Mutating an antibody Fv against a Crp/Fnr family regulator

The target is a Crp/Fnr family transcriptional regulator from Spirochaetaceae, possibly one domain of it: MSDLFTHLGEDFLERLGEGLPAREIPRGTILFVEGQEGDHFFCLLRGQVRLFRSTGDGREVTLHMVEAGDLFAEIVLFERDTYPASAVAVEDSLVRAIPRGRLLGLLAEAPLREEFIRNLVGKMRFLSQQLYVLATMDVRQRLARFLAVRFGQVPLITLDLNKQETAAAISVRPETLSRALASLKDQGLLRWSGKTITVDPRFWEDL

The starting Fv, with each chain numbered sequentially: VH: DVQLQESGPGLVKPSQSLSLTCTVTGYSITSGHEWNWIRQFPGNELEWMGYISPSGSATYNPSLKSRISITRDTSKNQFFLQLNPVTTEDTATYYCARLDYATLALDYWGQGTLVTVSA VL: DIKMTQSPSLMSASPGEKVTMTCSASSSVGSSYWYQQKPRSSPKPWIYLTSKLASGVPARFSGSGSGTSYSLTISSMEAEDAATYYCQQSETNPMTFGAGTKLEIK

Here is the predicted structure of the unmutated complex.
């Protein structure tokens, strides 16, 4: 989540919040709704906040789980005065509402501006990673079933198929399988080298 | 539709307690926002007195800290003001109002109730 | 405490005149909030987030400002606009109001 990269420094957060009241947001409380007007963003001091949007049929899609020490809704800094998502406290939370002008003032200082940009880039990289994982999720289940049925749930598999033949066997395109294999390798779950697959026991857990 | 309505005695003697009720309809006081008491003196000056949060936690104007208590009854969807002791300087029209989390606006006000403090 | 100072305390305008009243904060606030009050009525939300009109507020009203300096403008005065207008800050506790600008029709 935010464990990917840098958090904003304590001095930055102290300067942002100076003189502003901490506000109690009990579990289940809606802080703002998608489309609502506002010109403040928020710092989460304690607890956890879920950012989500509703689909046209009323289902909720979670966009982000905000952790203590993070900012959220900072999009109001640079766009129209409406929130693009809804926010709900998933546990008893404490927040500060921060006017956008205060952050813009701090960003006039180059070290603080660079720190803020690094934080945003970190969030963007985290989202890219999550999108990549979602794109490969069904392929992992198909691959795990295929390997378990054909070879058993063993830590080392010697294949009699190449990657193209394996992709065909699990009904995916070869490029889709290649991306899934890269993701599984990055997660430490599975490594395909030549005709050998090395399997971490966690790879089988979702069967 | 959200509505707030103040109720309570219109006359209170000095050194006694002022007690007011705000009844809220159309929104649960435990579901969000901040629930405020504001008063307006005969010279039209407005003073924020304090609020109660959805969790039941109260925050007060420091000028009133030793005399004010804001509480609630969630089963009736009501919140209360107590001011004790009062003097003739506490004569005012008392309003309850909701502060919206997203805009920080006092977006709904009651009609107000006049409280006169007189011997 | 952040003191909100309104100017003028009293003003008059003829129908059709442009009206501007000001609100100065003793230290920076993020936004200003404005309320219209007529005799024997509660304050009504009028302008929020500095420049957004509350529901039912005529388009001839506008708000502007930043930091410590804010204003409410009526582009063309109408008789129904005669009222007292209060500015307010919600950024820090205690929330504070200006003393009001009473606007009268000539």
């Amino acid at each position: 989540m935010s464990d990917l990269f840098t958090h904003l420094g304590e001095d930055f957060l102290e300067r942002l919040g100076e003189g502003l009241p901490a506000r109690e947001i009990p579990r289940g409380t809606i802080l703002f709704v998608e489309g609502q007007e506002g010109d403040h963003f928020f710092c989460l001091l304690r607890g956890q906040v879920r950012l989500f949007r509703s689909t046209g049929d009323g289902r909720e899609v979670t966009l982000h789980m905000v952790e203590a020490g993070d900012l959220f809704a900072e999009i109001v800094l640079f766009e129209r005065d409406t929130y693009p998502a809804s926010a709900v406290a998933v546990e008893d939370s404490l927040v500060r509402a921060i006017p956008r002008g205060r952050l813009l003032g701090l960003l006039a200082e180059a070290p603080l501006r660079e720190e803020f940009i690094r934080n945003l880039v970190g969030k963007m990289r985290f989202l890219s990673q999550q999108l990549y994982v979602l794109a490969t999720m069904d392929v992992r289940q198909r691959l795990a079933r295929f390997l378990a049925v054909r070879f058993g749930q063993v830590p080392l598999i010697t294949l009699d198929l190449n990657k193209q033949e394996t992709a065909a066997a699990i009904s995916v395109r070869p490029e889709t399988l290649s991306r899934a294999l890269a993701s599984l390798k990055d997660q430490g779950l599975l490594r395909w080298s030549g005709k050998t697959i090395t399997v971490d026991p966690r790879f089988w857990e979702d069967l | 539709d959200v509505q707030l309505q103040e109720s309570g005695p219109g006359l209170v003697k000095p050194s006694q307690s002022l007690s007011l009720t705000c009844t809220v309809t159309g929104y649960s006081i435990t579901s969000g926002h901040e629930w405020n008491w504001i008063r307006q003196f005969p010279g039209n000056e407005l003073e924020w007195m304090g609020y109660i949060s959805p969790s039941g936690s109260a925050t007060y104007n420091p000028s009133l800290k030793s005399r004010i208590s804001i509480t609630r009854d969630t089963s009736k969807n009501q919140f209360f003001l107590q001011l004790n002791p009062v003097t003739t300087e506490d004569t005012a029209t008392y309003y309850c109002a909701r502060l919206d989390y997203a805009t920080l606006a006092l977006d709904y006000w009651g009609q107000g109730t006049l409280v006169t403090v007189s011997a | 405490d952040i003191k909100m100072t309104q100017s003028p305390s009293l003003m008059s305008a003829s129908p059709g005149e442009k009206v501007t009243m000001t609100c100065s904060a003793s230290s920076s606030v993020g936004s200003s909030y404005w309320y219209q009050q007529k005799p024997r009525s509660s304050p009504k939300p009028w302008i929020y987030l500095t420049s957004k009109l509350a529901s039912g507020v005529p388009a001839r009203f506008s708000g502007s400002g930043s930091g410590t300096s804010y204003s409410l403008t009526i582009s063309s005065m109408e008789a129904e606009d005669a009222a007292t207008y209060y500015c307010q800050q919600s950024e820090t506790n205690p929330m504070t109001f200006g003393a009001g600008t009473k606007l009268e029709i000539k």

All structures and binding effects here are model predictions, and experiments might show otherwise.

The first mutant has leucine in place of H:Ser31, valine in place of H:Ala102, lysine in place of L:Leu49 and histidine in place of L:Lys52 (H: and L: mark the antibody's heavy and light chains; unprefixed residues are the target's). It is predicted to bind far worse than the starting design, which remains the reference. No reliable pose emerges. In the reference, H:Ser31 grazes Thr29, H:Ala102 rests on Gln36, L:Leu49 covers Glu37 to Asp39, and L:Lys52 forms a salt bridge with Asp81. Mostly neutral histidine may give up that bridge, though no mutation is isolated.

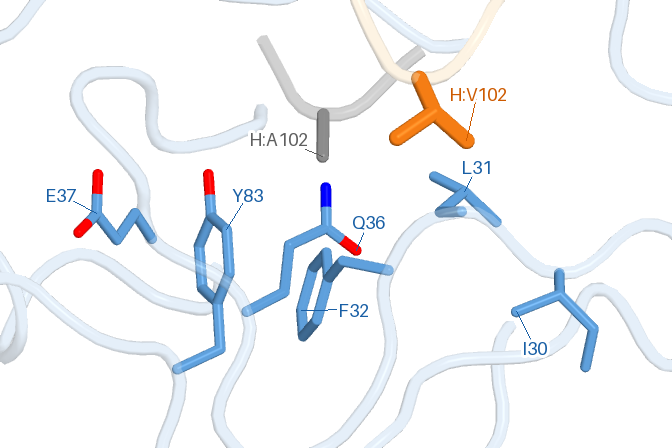
Valine in place of H:Ala102 near target Leu31, Phe32 and Gln36, with the old side chain gray, the new one orange and target residues blue. Here and below, any dashes link polar atoms that lie close in one sampled model; only those that persist from model to model count as bonds in the text.

With glycine in place of H:Ser55, glutamate in place of L:Lys52 and threonine in place of L:Asn93, predicted binding drops sharply. The binder's position becomes uncertain. Glycine lacks the hydroxyl of H:Ser55, which hydrogen-bonds to Glu24, and L:Asn93 is the contact for Pro21. Glutamate at L:52 would face the acidic Glu37 and Asp81, so repulsion is plausible.

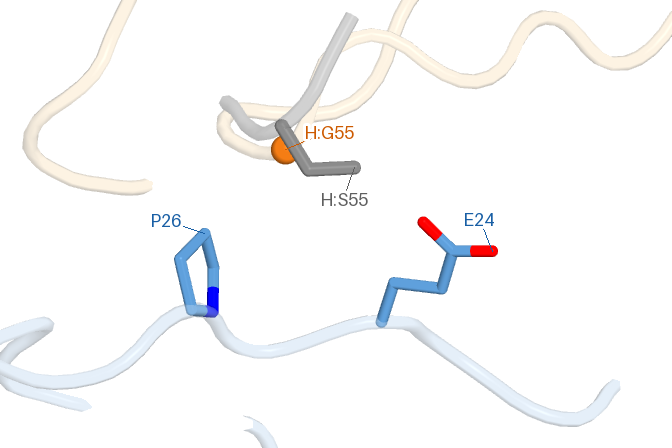
Glycine in place of H:Ser55, superimposed on the reference beside target Glu24 and Pro26.

Asparagine in place of H:Pro54, glutamine in place of H:Leu99 and phenylalanine in place of L:Tyr33 make for a much worse predicted binder. There is no dependable pose to inspect. H:Pro54 normally lies against Pro26, and replacing it may cost both nonpolar contact and CDR-H2 rigidity. The other two residues only brush Arg23 and His40, respectively.

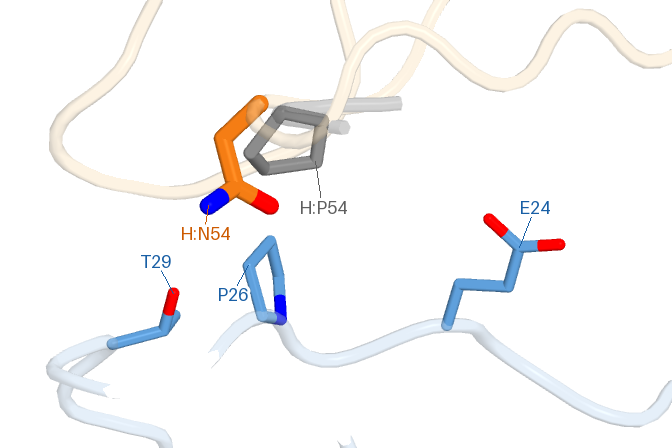
Asparagine in place of H:Pro54, superimposed on the reference near target Glu24, Pro26 and Thr29.

For the mutant with glutamate in place of both H:Asp100 and H:Ala105, the modelled interface binds better, and it becomes the reference. The CDR-H3 contacts do not explain the gain. H:Glu100 loses the aspartate's hydrogen bond to Gln36, and H:105 has no steady contact before or after. Elsewhere, H:Ala102 eases off Gln36 and H:Ser53 gains a hydrogen bond to Glu24, which may reflect slightly different seating.

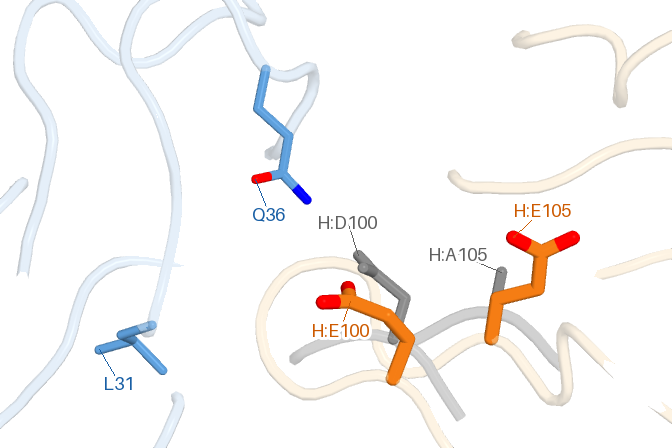
Glutamate in place of H:Asp100 and H:Ala105, with target Leu31 and Gln36.

With tyrosine in place of H:His33, aspartate in place of both H:Glu34 and L:Glu91, and phenylalanine in place of L:Thr92, predicted binding moves upward. All four carry into the new reference. H:Asp34 keeps the salt bridge to Arg23, while H:33 stays without a steady contact. In CDR-L3, the shorter L:Asp91 trades packing on Pro99 for a hydrogen bond to His40, and L:Phe92 settles onto Gly19 and Leu20, which threonine hardly reaches. An aromatic ring suits that nonpolar patch, but the credit belongs to the group.

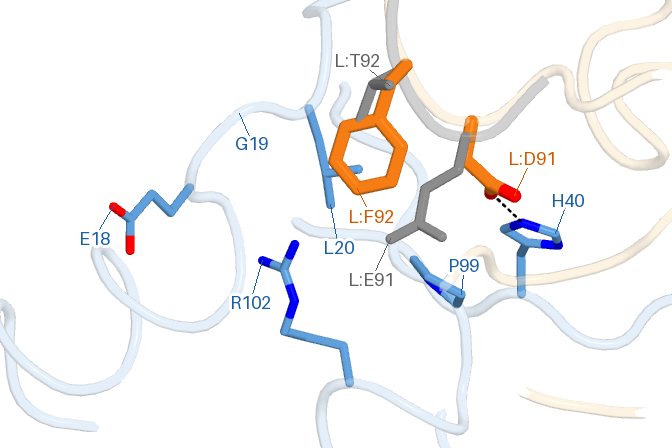
Aspartate in place of L:Glu91 and phenylalanine in place of L:Thr92, with target Gly19, Leu20, His40 and Pro99.

Tyrosine in place of H:Ala102 and tryptophan in place of H:Leu104 give a far weaker binder in the prediction. No convincing complex forms. In the reference, H:Ala102 sits loosely in a hollow lined by Leu31, Phe32, Phe42 and Tyr83, while H:Leu104 already fits against Arg23, His40 and Ala97. Two large rings may be more than this surface can hold.

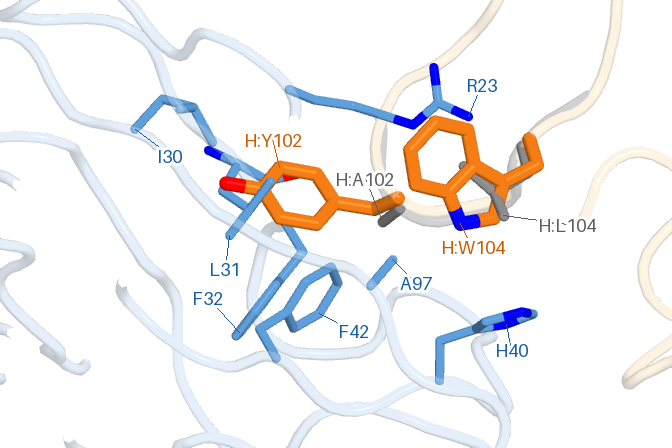
Tyrosine in place of H:Ala102 and tryptophan in place of H:Leu104, superimposed on the reference near target Arg23, Leu31, His40 and Phe42.

The mutant with arginine in place of H:Tyr101, alanine in place of L:Gly30 and phenylalanine in place of L:Leu49 is expected to bind much worse. Its placement is unresolved. H:Tyr101 hydrogen-bonds to the Glu24 backbone and lies across Ile25, Thr29 and Leu31, a largely nonpolar surface that probably suits arginine poorly. The light-chain mutations add bulk near Pro99 and over Glu37 and Gly38, and could also contribute.

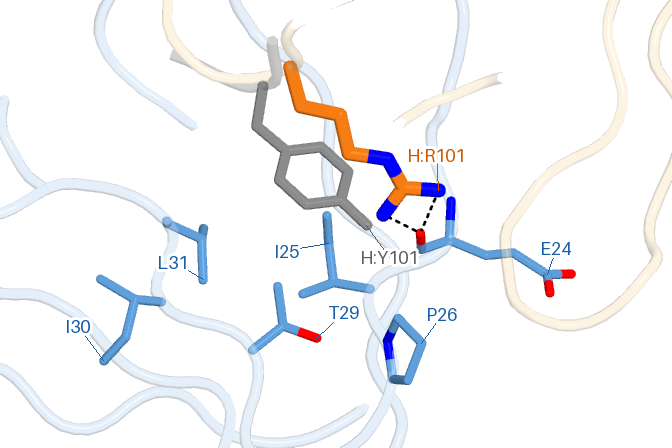
Arginine in place of H:Tyr101, with target Glu24, Ile25, Thr29 and Leu31.

With tryptophan in place of H:Tyr51 and isoleucine in place of H:Ala102, computed binding stays about level, and the reference is kept. H:Trp51 firms up a faint contact with Pro21 and Arg23, H:Ile102 fills the hollow around Leu31, Phe32, Phe42 and Tyr83, and the CDR-H3 backbone gains hydrogen bonds to Arg23. However, L:Tyr48 loses its hydrogen bond to Glu37, and L:Leu49 lifts off Glu37 and Gly38. The gains and losses may cancel.

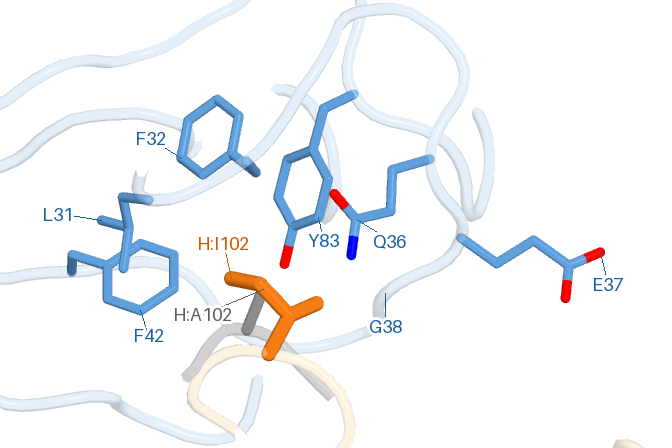
Isoleucine in place of H:Ala102, with target Leu31, Phe32, Phe42 and Tyr83.

Glycine in place of H:Ser57, tyrosine in place of H:Leu99, asparagine in place of L:Ser31 and threonine in place of L:Phe92 make for a far poorer predicted binder. No pose can be trusted. L:Ser31 supplies the reference's hydrogen bond to Asp39, and threonine would uncover Gly19 and Leu20. Yet the starting design docks with L:Thr92, so the other mutations probably share responsibility, even though H:Ser57 and H:Leu99 hardly meet the target.

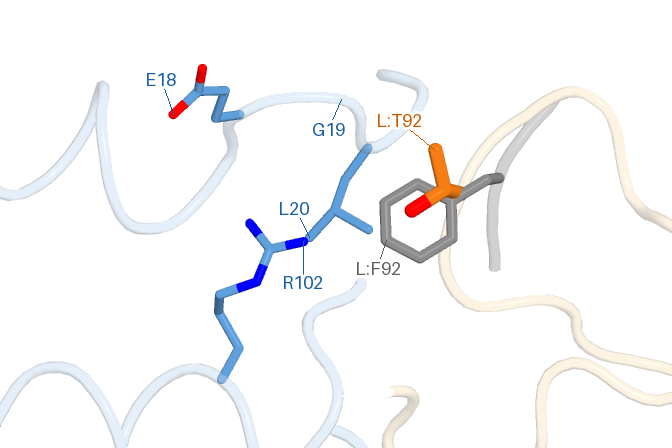
Threonine in place of L:Phe92, with target Glu18, Gly19, Leu20 and Arg102.

For the mutant with arginine in place of both H:Ser31 and H:Tyr101, threonine in place of H:Asp34 and aspartate in place of H:Ser53, predicted binding is far worse. The complex is poorly defined. Threonine cannot form a salt bridge with Arg23, aspartate puts an acid where serine hydrogen-bonds to the acidic Glu24, and the H:Tyr101 ring is gone again. Any of these could matter, as could added bulk at H:31, whose backbone bonds to Thr29.

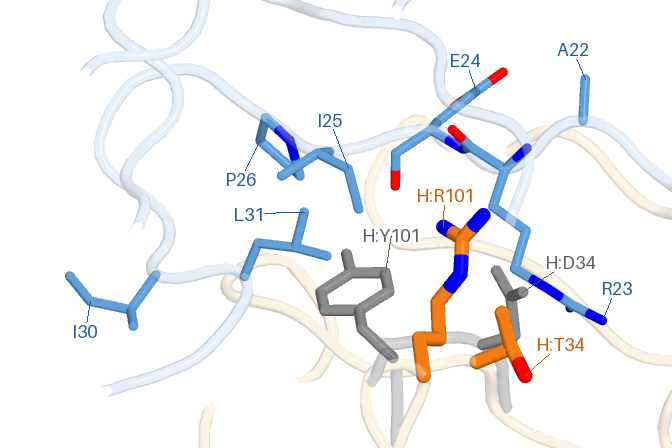
Arginine in place of H:Tyr101 and threonine in place of H:Asp34, superimposed on the reference near target Arg23, Glu24 and Ile25.

With valine in place of H:Leu99, proline in place of L:Gly30, phenylalanine in place of L:Tyr33 and arginine in place of L:Ser90, modelled binding falls steeply. No clear arrangement appears, and lost contacts explain little, since all four original residues only skim the target. Proline may distort CDR-L1, or arginine at L:90 may repel nearby Arg23.

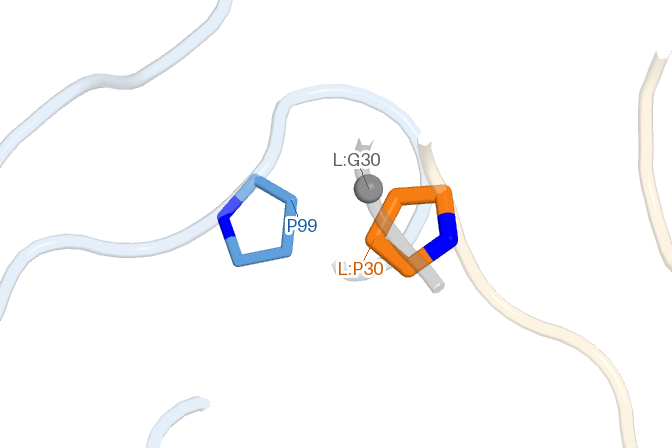
Proline in place of L:Gly30, beside target Pro99.

Arginine in place of both H:Ser53 and L:Asp91, aspartate in place of L:Ser31 and valine in place of L:Leu49 yield a much worse predicted binder. The Fv docks differently. H:53 moves from Glu24 to Gly38 and Asp39, L:49 from Glu37 and Gly38 to Pro26 and Thr29, and L:91 from His40 to the backbone of Ile30 and Leu31. L:Asp31 leaves Asp39, perhaps through charge repulsion. The new contacts apparently do not replace the original polar network.

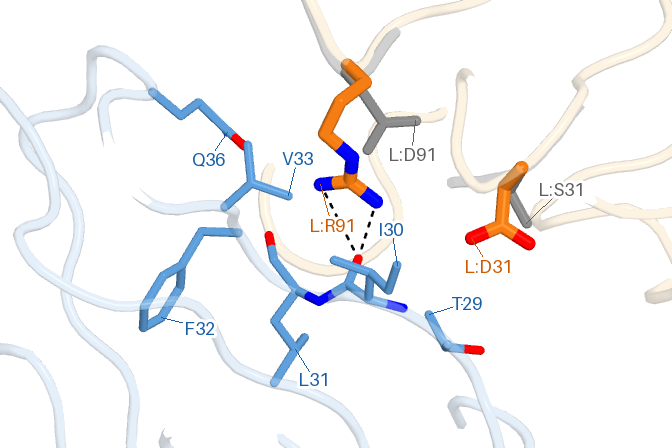
Arginine in place of L:Asp91 and aspartate in place of L:Ser31, with the two binders superimposed near target Thr29, Ile30 and Leu31.

The mutant with asparagine in place of L:Tyr48 and isoleucine in place of L:Asp91 is computed to bind far worse. The short asparagine loses the framework tyrosine's hydrogen bond to Glu37, while L:Leu49 leaves Gly38 and the salt bridge from L:Lys52 to Asp81 breaks. L:Ile91 nestles against Leu20, Ala97 and Pro99 but cannot hydrogen-bond to His40. That nonpolar packing seems insufficient to offset the combined losses.

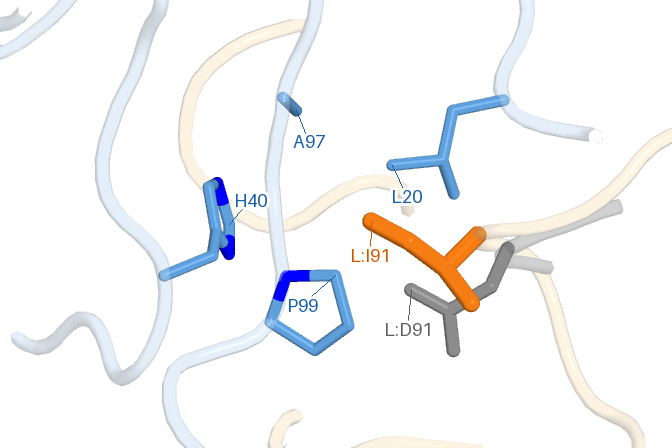
Isoleucine in place of L:Asp91, with target Leu20, His40, Ala97 and Pro99.

With threonine in place of H:Ser57, isoleucine in place of H:Leu104 and glutamate in place of L:Ala54, predicted binding rises, and this mutant becomes the reference. H:57 still just brushes Glu24, and L:54 remains without steady contact. H:Ile104 keeps His40 but withdraws from Arg23 and Ala97, while H:Leu99 packs against Arg23 and the backbones of H:Leu99 and H:Glu100 hydrogen-bond to it. The reshaped side chain may let CDR-H3 close on Arg23, although it is not tested alone. L:Tyr48 loses its bond to Glu37, so that bond appears dispensable.

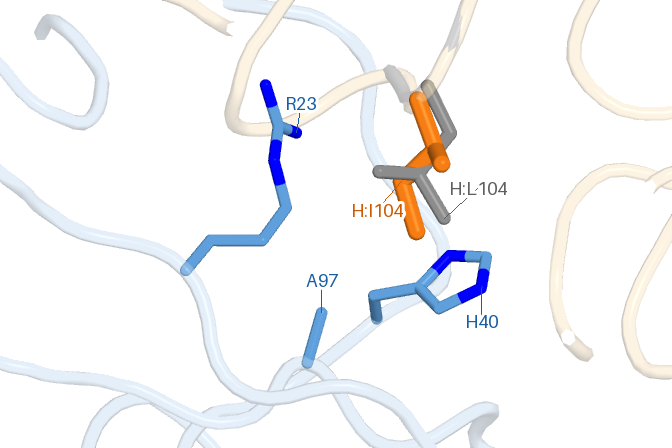
Isoleucine in place of H:Leu104, with target Arg23, His40 and Ala97.

Glutamate in place of H:Tyr33, tyrosine in place of H:Glu100 and threonine in place of H:Ala102 make for a worse predicted binder, so the reference stands. H:Tyr100 hydrogen-bonds to Gln36, H:Thr102 trades contact with Tyr83 for Phe32, Gln36 and a bond to the Leu31 backbone, and L:Tyr48 regains Glu37. But H:33, H:99 and H:100 all lose their contacts with Arg23, and L:Lys52 loses its salt bridge to Glu37. The grip on Arg23 may be worth more than the new bonds.

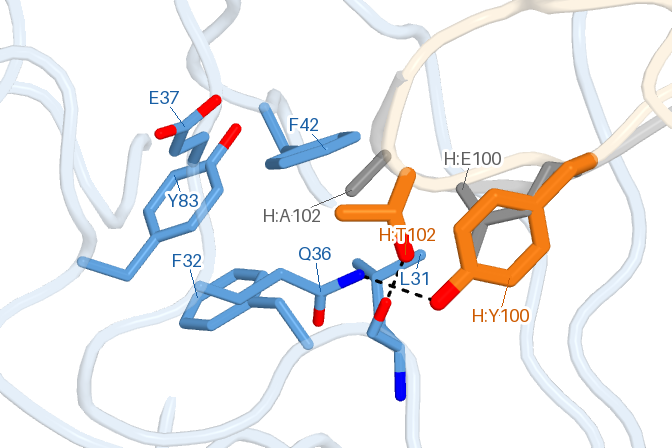
Threonine in place of H:Ala102 and tyrosine in place of H:Glu100, with target Leu31, Phe32, Gln36 and Tyr83.

The best design carries H:Tyr33, H:Asp34, H:Thr57, H:Glu100, H:Ile104, H:Glu105, L:Glu54, L:Asp91 and L:Phe92. It has a confidently modelled interface and is predicted to bind far better than the start: VH: DVQLQESGPGLVKPSQSLSLTCTVTGYSITSGYDWNWIRQFPGNELEWMGYISPSGTATYNPSLKSRISITRDTSKNQFFLQLNPVTTEDTATYYCARLEYATIELDYWGQGTLVTVSA VL: DIKMTQSPSLMSASPGEKVTMTCSASSSVGSSYWYQQKPRSSPKPWIYLTSKLESGVPARFSGSGSGTSYSLTISSMEAEDAATYYCQQSDFNPMTFGAGTKLEIK

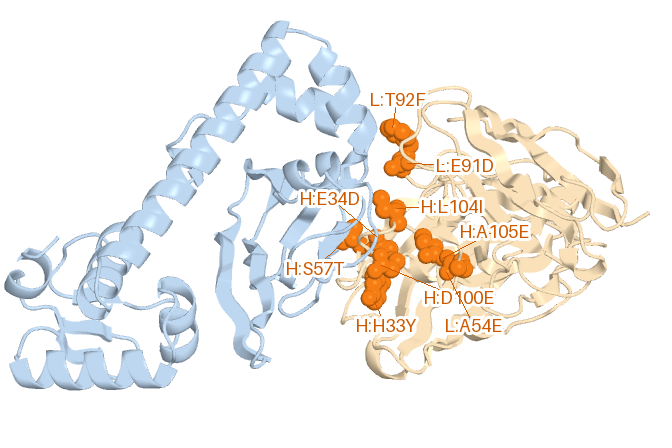
The final complex, with the target pale blue, the binder pale orange and side chains that differ from the start as orange spheres.

The predictions favor a heavy chain that grips the target strand from Arg23 to Ile25. That means an acid at H:34 and CDR-H3 backbone bonds for Arg23, serines at H:53 and H:55 for Glu24, and tyrosine at H:101 across Ile25 and Leu31, with H:Pro54 against Pro26. Small or aliphatic side chains suit H:102 and H:104, though filling the hollow beside H:102 brings no clear gain. On the light chain, they favor serine at L:31 for Asp39, leucine at L:49 over Glu37 and Gly38, lysine at L:52 for Glu37 and Asp81, aspartate at L:91 for His40, and phenylalanine at L:92 on Gly19 and Leu20.

They disfavor acids facing Glu24, Asp39 or Asp81, arginine at H:101, paired large rings at H:102 and H:104, and extra contacts gained at the expense of Arg23. Since every mutant combines mutations, these preferences are inferences from groups of changes.